The target is a cold-shock protein from Actinomycetota: MPQGTIKSFDHGTRSGSLVLDDMTEFAYDTATFQASALAELRIGQRVRFDLEGSGDDRRVTNLQLVSL

The starting binder is a nanobody, numbered sequentially along its chain: EVQLVESGGGLVQPGGSLRLSCAASGRSFSTYAMAWFRQAPGQEREFVAGINSSGSITLYADSVRGRFTNSRDNSKNTLYLQMNSLRAEDTAVYYCAALRWPSDSDSDEDKLEEYWGQGTLVTVSS

Computed backbone of the complex, before any changes:
Amino acid sequence: MPQGTIKSFDHGTRSGSLVLDDMTEFAYDTATFQASALAELRIGQRVRFDLEGSGDDRRVTNLQLVSL
Amino acid sequence: EVQLVESGGGLVQPGGSLRLSCAASGRSFSTYAMAWFRQAPGQEREFVAGINSSGSITLYADSVRGRFTNSRDNSKNTLYLQMNSLRAEDTAVYYCAALRWPSDSDSDEDKLEEYWGQGTLVTVSS
Repeated sequence: MPQGTIKSFDHGTRSGSLVLDDMTEFAYDTATFQASALAELRIGQRVRFDLEGSGDDRRVTNLQLVSL
Repeated sequence: EVQLVESGGGLVQPGGSLRLSCAASGRSFSTYAMAWFRQAPGQEREFVAGINSSGSITLYADSVRGRFTNSRDNSKNTLYLQMNSLRAEDTAVYYCAALRWPSDSDSDEDKLEEYWGQGTLVTVSS
């Protein structure tokens, strides 16, 4: 399960971006955020997630805060 | 314990330059990706720049691209942010952070976010 860091969170759309430790960026959409059941994401939070699809169609799913 | 200490902040005129440093304690600095964040009064924290563990790949927020340079010296356990062409909008407390610090503990606590420095204030004003 990849890990990354929250780079942005738009409070209006409740979507944003994250960055991996190799500096690769991925966006997460509103549906992914809503499915996480989190109230908000803070810039700099560590997260775990899955990538679904391939190539340019990969999307972030199963977004979770890193813990235990 | 892990400590990150930022320095180099100060008062500078628009168009000026500053160089921030982030000194890290410990022997594992070279294994972690690092980032700079900033927070202006009354604003949410924002991402400024990231750098991978070797220093070979950097990422910048659009607002600072072309003006700021993020670099690291793993032999000195130090992260740098060279800030040029400073603007009033760059006024903020600047923080460095280790993105996977510490990676070998698999810490089960929220302390990962506590591996940020205390910050260094940059004020850009005429």

All structures and binding outcomes described here are computed predictions, not measurements.

## R100S and E109S

Both changes lie in the binder's CDR3. R100 sits near the target's R46, another positive charge, while E109 has no steady contact. The pair is predicted to render the binder about as potent as before, so the parent sequence stays. S100 hydrogen-bonds to the target's D21, and S109 grazes its V66 and S67. Removing the apparent repulsion brings no net gain in this combination.

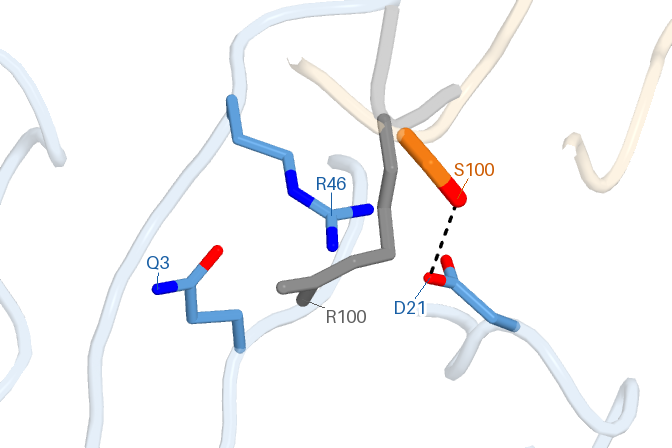
R100S beside target Q3, D21 and R46, with the old side chain gray, the new one orange and target residues blue. Only one of the repeated predictions is pictured each time, with dashes for its possible hydrogen bonds; the text counts only contacts that most of the models share.

## L99Y and P102F

Also in CDR3, L99 rests on the target's T5 and hydrogen-bonds through its backbone to R46, while P102 has no steady partner. Swapping in L99Y and P102F is expected to give a stronger binder, and this becomes the parent sequence.

Y99 lies against target T5 and R46 and hydrogen-bonds to the backbone of G44. F102 finds no lasting contact, but the binder's W101 now reaches target M1, P2 and Q3, while its E113 loses a salt bridge to R42. Tyrosine plausibly suits this site, offering a flat face to the arginine and a hydroxyl for hydrogen bonding. Removing the proline could also reshape the loop, so the credit cannot be divided.

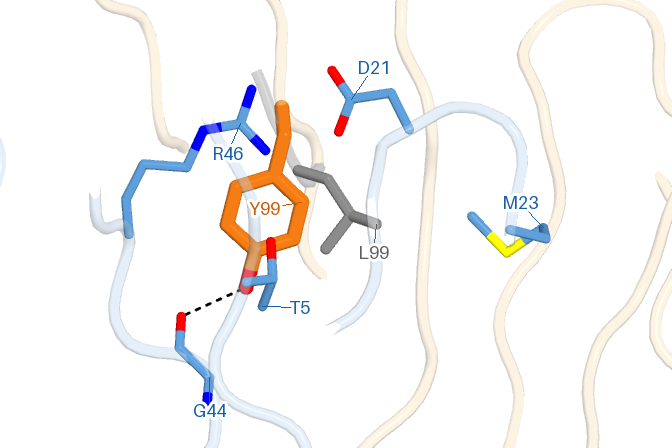
L99Y with target T5, D21, M23, G44 and R46.

## N52I and R100Y

N52, in CDR2, lightly touches the target's D21, D22 and M23, and R100 brushes D21 and R46. Against the parent sequence, the N52I/R100Y variant loses heavily on predicted affinity. No reliable pose emerges, so there are no new contacts to inspect. Either larger hydrophobic surface might sit poorly near the target's aspartates.

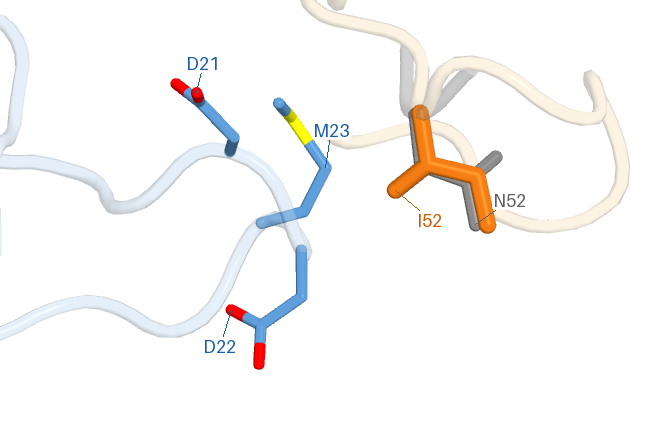
N52I with target D21, D22 and M23.

## N52M

Here the only change is to the binder's N52, at the edge of target D21, D22 and M23. The modeled complex suggests that N52M greatly loosens binding relative to the parent sequence. Again the binder cannot be placed with confidence. Asparagine evidently matters more in this parent than its light contacts imply, perhaps because a short polar group suits the acidic loop or helps shape CDR2.

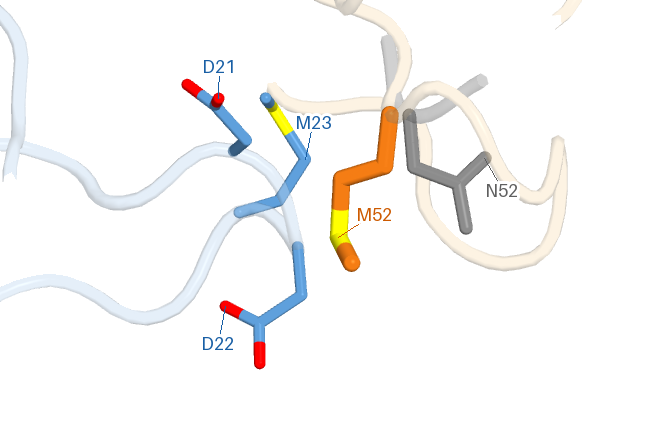
N52M laid onto the parent's pose, with target D21, D22 and M23.

## I57F and R100S

I57 in CDR2 leans on the target's M23, and R100 remains on the fringe of D21 and R46. Together, I57F and R100S render the binder less potent in the prediction.

F57 keeps the M23 contact, and the backbone of S100 hydrogen-bonds to target R46. The binder's E44 gains packing against H11, but its W101 leaves M1 and P2. The larger ring may nudge the binder out of position, although R100S, roughly neutral in its earlier pairing, could behave differently beside Y99.

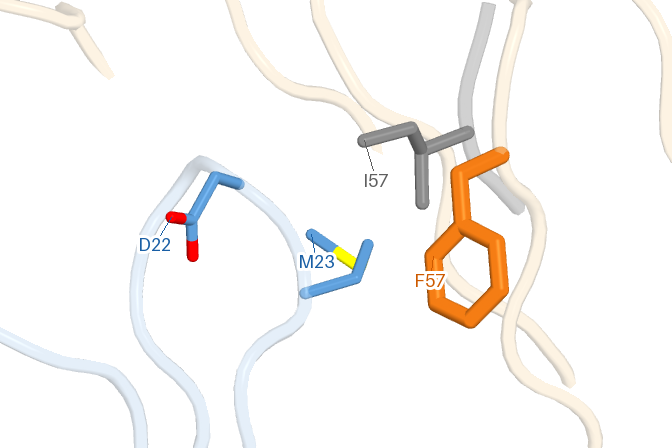
I57F with target D22 and M23.

## G50T

G50, at the base of CDR2, just reaches the target's M23. Swapping in G50T is predicted to leave a much weaker binder, with no dependable pose. Glycine has no side chain, so the likely reading is that there is little room here, either against M23 or within the nanobody itself.

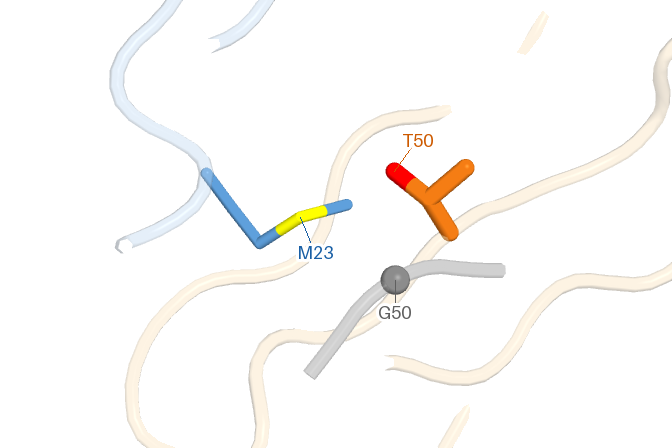
G50T with target M23.

## N52S and Y99D

This variant changes N52, on the margin of target D21 to M23, and Y99, which engages T5, R46 and the G44 backbone. It falls far behind the parent sequence on computed affinity and has no convincing pose. Aspartate might seem a natural partner for R46, but it gives up the ring's surface and reach and brings negative charge near target D21. The serine may contribute to the loss too.

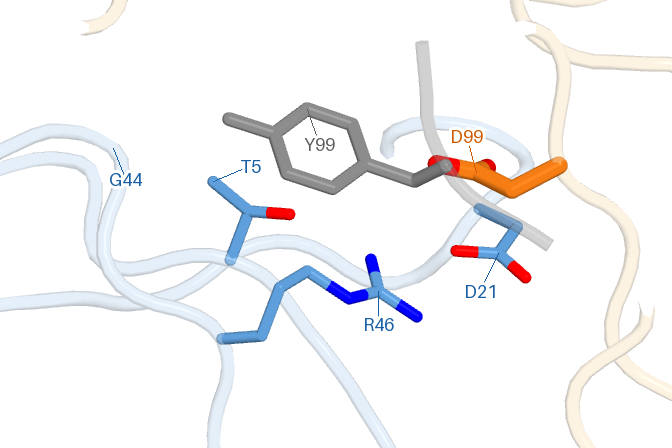
Y99D with target T5, D21, G44 and R46.

## N52I and I57M

Both changes fall in CDR2, where N52 skims target D21 to M23 and I57 contacts M23. The modeling suggests that the pair loosens binding severely, and no trustworthy complex forms. Every replacement of N52 in this parent has ended that way, which casts suspicion on N52I without clearing I57M.

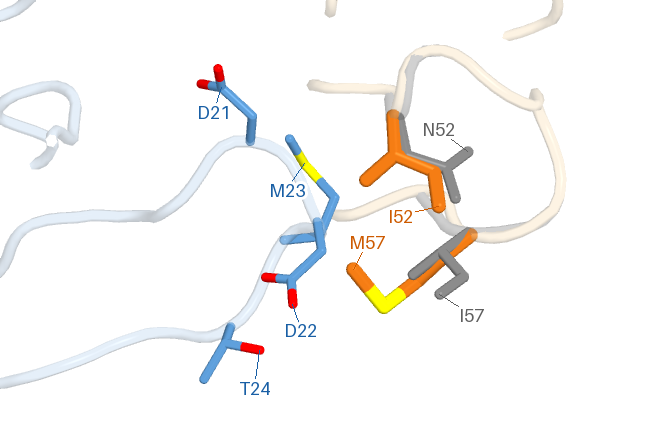
N52I and I57M laid onto the parent's pose, with target D21, D22, M23 and T24.

## S28T and I57S

S28 in CDR1 has no steady contact with the target, whereas I57 lies against its M23. S28T and I57S render the binder more potent by prediction, and both carry forward into the parent sequence.

T28 stays out of the interface, S57 still touches M23, and the binder's W101 lets go of target M1. The contacts offer no clear explanation. A small residue at 57 may let CDR2 settle more comfortably, consistent with the phenylalanine and methionine variants, but none of these changes was made alone.

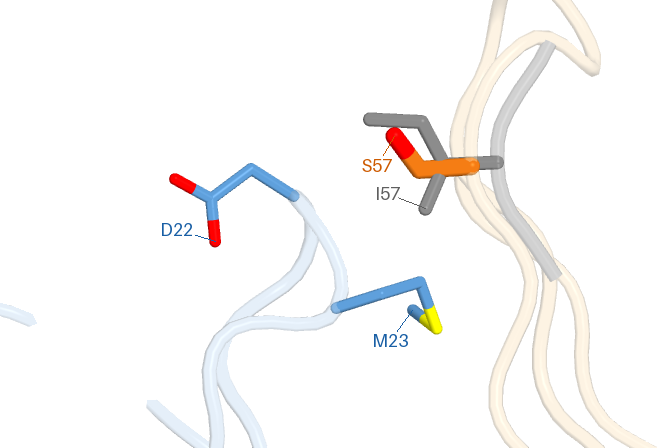
I57S with target D22 and M23.

## S54D and S56G

These serines sit at the tip of CDR2, and neither holds a contact with the target. Swapping in S54D and S56G should, by the prediction, leave a roughly equally good binder, and the parent sequence is kept. The new residues also stay clear of the target, which probably explains the tolerance.

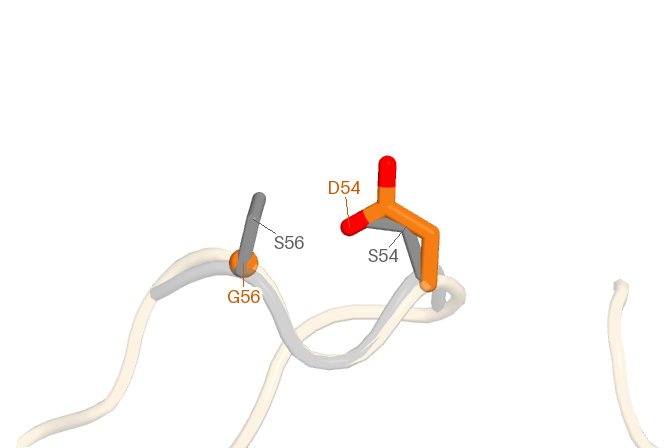
S54D and S56G, with no target residue close enough to draw.

## S103L

S103 is a CDR3 residue without a steady partner on the target. Against the parent sequence, the S103L variant wins on predicted affinity and becomes the new parent.

L103 makes no steady target contact either, but further along the loop the binder's D110 gains a hydrogen bond to target Q3. With only one change, the gain belongs to the leucine. Its effect is presumably indirect, perhaps favoring a loop conformation that presents D110 to the target.

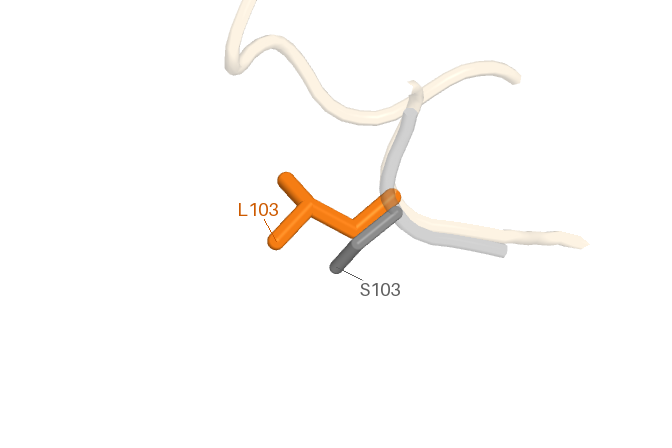
S103L, with no target residue close enough to draw.

## G50Q and N52L

In the current parent sequence, the binder's G50 grazes target M23 and N52 rests against D22. The modeling indicates that G50Q with N52L loosens binding greatly, leaving no credible pose. Glutamine adds bulk where space seems scarce, and leucine removes a polar group beside an aspartate. Either could be enough.

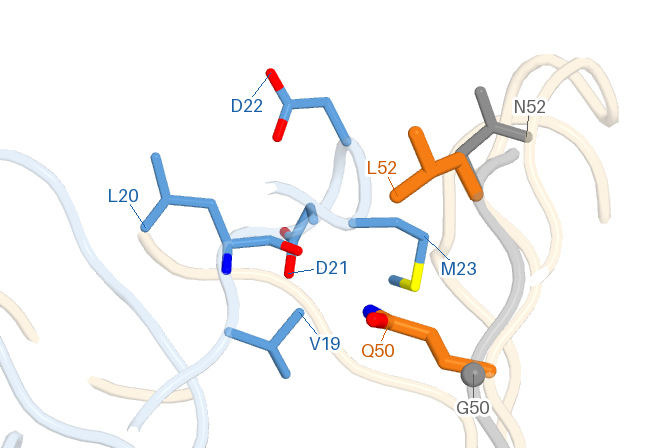
N52L and G50Q laid onto the parent's pose, with target V19, L20, D21, D22 and M23.

## N52M and L112Q

N52 contacts the target's D22, while L112 in CDR3 lies across its R46 and V66. N52M and L112Q are predicted to render the binder less potent.

Both new side chains keep those partners. The binder's S57 gains a hydrogen bond to the D22 backbone, but D110 loses its bond to Q3. Methionine at 52 is thus compatible with a pose in this background, though it may still be costly. Glutamine is probably also a poorer match than leucine for the greasy V66.

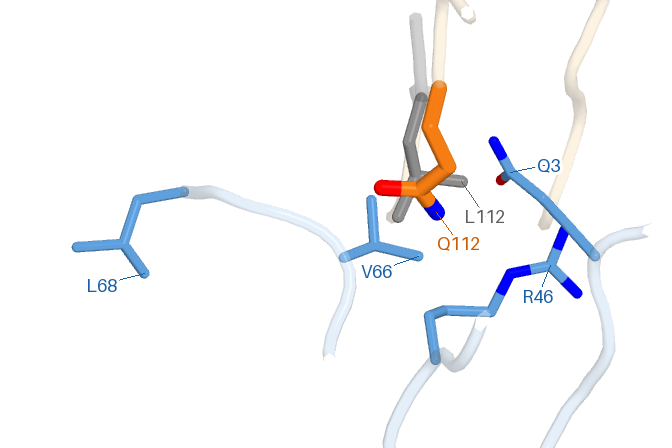
L112Q with target Q3, R46, V66 and L68.

## G50I and W101V

G50 is barely in reach of target M23, and W101 covers P2 and Q3. Swapping in G50I and W101V leaves a far weaker binder in the prediction.

I50 does pack against target V19 and M23, while the binder's N52 shifts from D22 to M23 and its E44 packs against H11. V101 retains Q3 but loses P2. A side chain can therefore be modeled at 50, but it may displace CDR2, and shrinking the tryptophan could add to the cost.

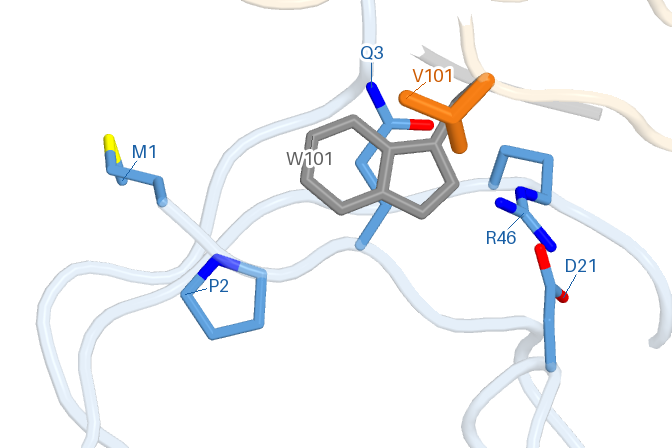
W101V with target M1, P2, Q3, D21 and R46.

## L59E and W101N

L59 in CDR2 spans the target's K7, V19, M23 and E25, and W101 sits on P2 and Q3. Against the parent sequence, the L59E/W101N variant loses on predicted affinity.

E59 keeps V19 and M23 and forms a salt bridge with K7, but it also approaches the negative E25. N101 touches Q3 and hydrogen-bonds to R46, without reaching P2. Elsewhere, the binder's E44 packs against target H11 and its Y60 backbone bonds to K7, but its R65 comes near that positive lysine, and D110 loses both Q3 and a salt bridge to R48. The new polar contacts apparently fail to repay these losses and repulsions.

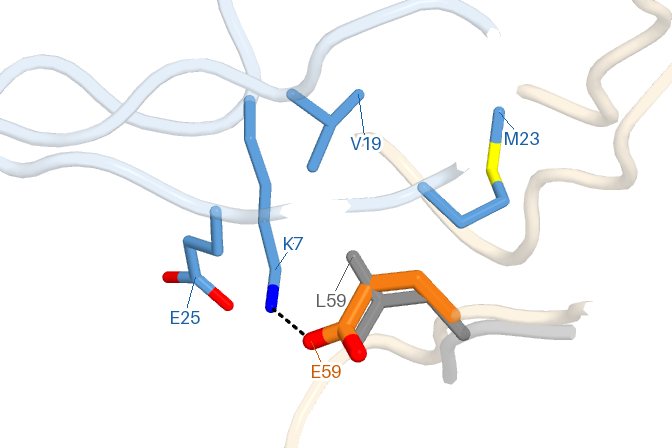
L59E with target K7, V19, M23 and E25.

## T58F and L59M

The binder's T58 only brushes target M23, next to L59 on the patch of K7, V19, M23 and E25. The modeled complex suggests that T58F and L59M leave binding essentially unchanged, so the parent sequence stands. F58 remains peripheral, and M59 reproduces the leucine's contacts. An uncharged, hydrophobic side chain seems to be what this patch needs.

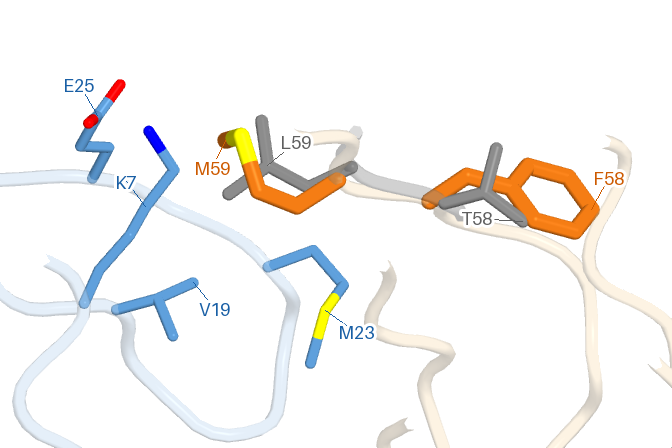
L59M and T58F with target K7, V19, M23 and E25.

## L59R and D110K

L59 occupies that same patch, while D110 hydrogen-bonds to target Q3 and pairs with R48. L59R and D110K render the binder much less potent in the model.

R59 forms a salt bridge with target E25 and bonds to the M23 backbone, but abandons K7 and V19. K110 merely grazes M1 and Q3. The charge reversal at 110 probably hurts near R48. At 59, either charge has a like-charged neighbor on the target, K7 or E25, which may be why neither variant does well.

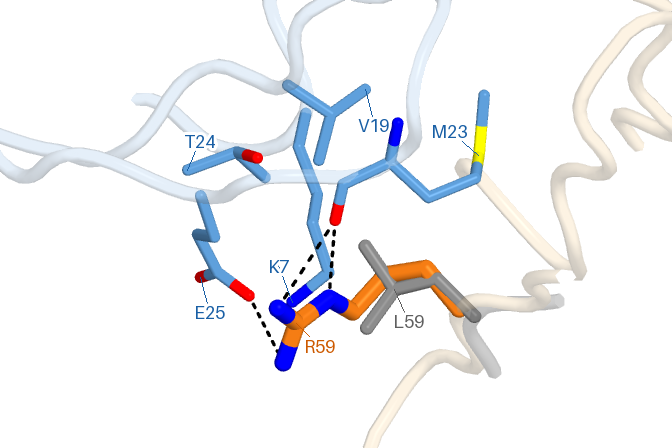
L59R with target K7, V19, M23, T24 and E25.

## W101F and D110G

Within CDR3, W101 contacts target P2 and Q3, and D110 holds Q3 and R48. Swapping in W101F and D110G is predicted to leave a far weaker binder. F101 touches Q3 alone, and G110 has no steady contact. The loop's hold on this end of the target seems to weaken at both positions, and glycine may also make it floppier.

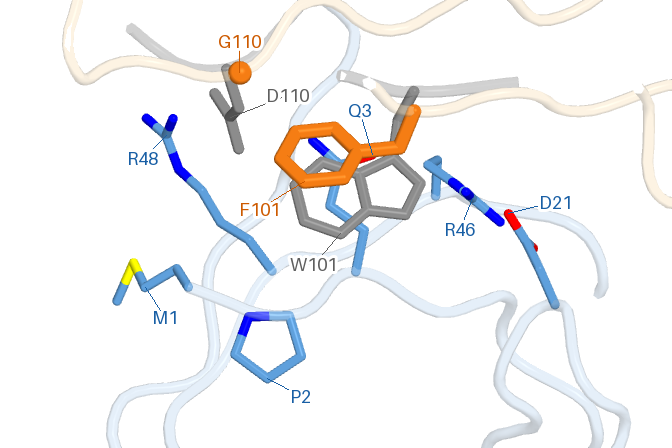
W101F and D110G with target M1, P2, Q3, D21, R46 and R48.

## The best design and what the target favors

The best design is the S103L variant, which carries S28T, I57S, L99Y, P102F and S103L. It has a confidently modeled interface and is predicted to bind far better than the starting nanobody.

Its sequence is: EVQLVESGGGLVQPGGSLRLSCAASGRTFSTYAMAWFRQAPGQEREFVAGINSSGSSTLYADSVRGRFTNSRDNSKNTLYLQMNSLRAEDTAVYYCAAYRWFLDSDSDEDKLEEYWGQGTLVTVSS

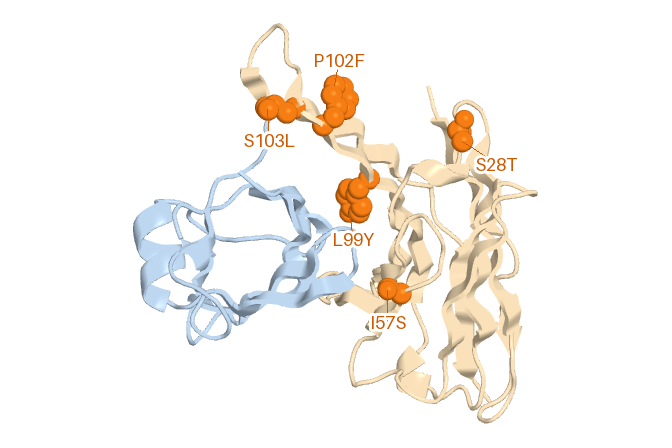
The final complex, with the target pale blue, the binder pale orange and side chains that differ from the start as orange spheres.

The predictions favor a CDR3 with tyrosine at 99 against target T5, R46 and the G44 backbone, tryptophan at 101 over P2 and Q3, aspartate at 110 for Q3 and R48, and leucine at 112 on R46 and V66. These preferences come from paired changes, so individual contributions are uncertain. Leucine at 103 helps without steadily touching the target.

In CDR2, they favor glycine at 50, asparagine at 52 beside target D22, probably a small residue at 57, and leucine or methionine at 59 over V19 and M23. The binder's A33 rests on target D21, and framework residues F37, E44, R45, F47 and W116 complete the interface with K7, H11, I43 and G44, though none of these binder positions was varied.

The predictions argue against adding a side chain at 50, replacing N52, putting a charge at 59, shrinking Y99 or W101, and removing the acid at 110. In these models, a new salt bridge or hydrogen bond does not by itself make a better design when existing packing is lost with it.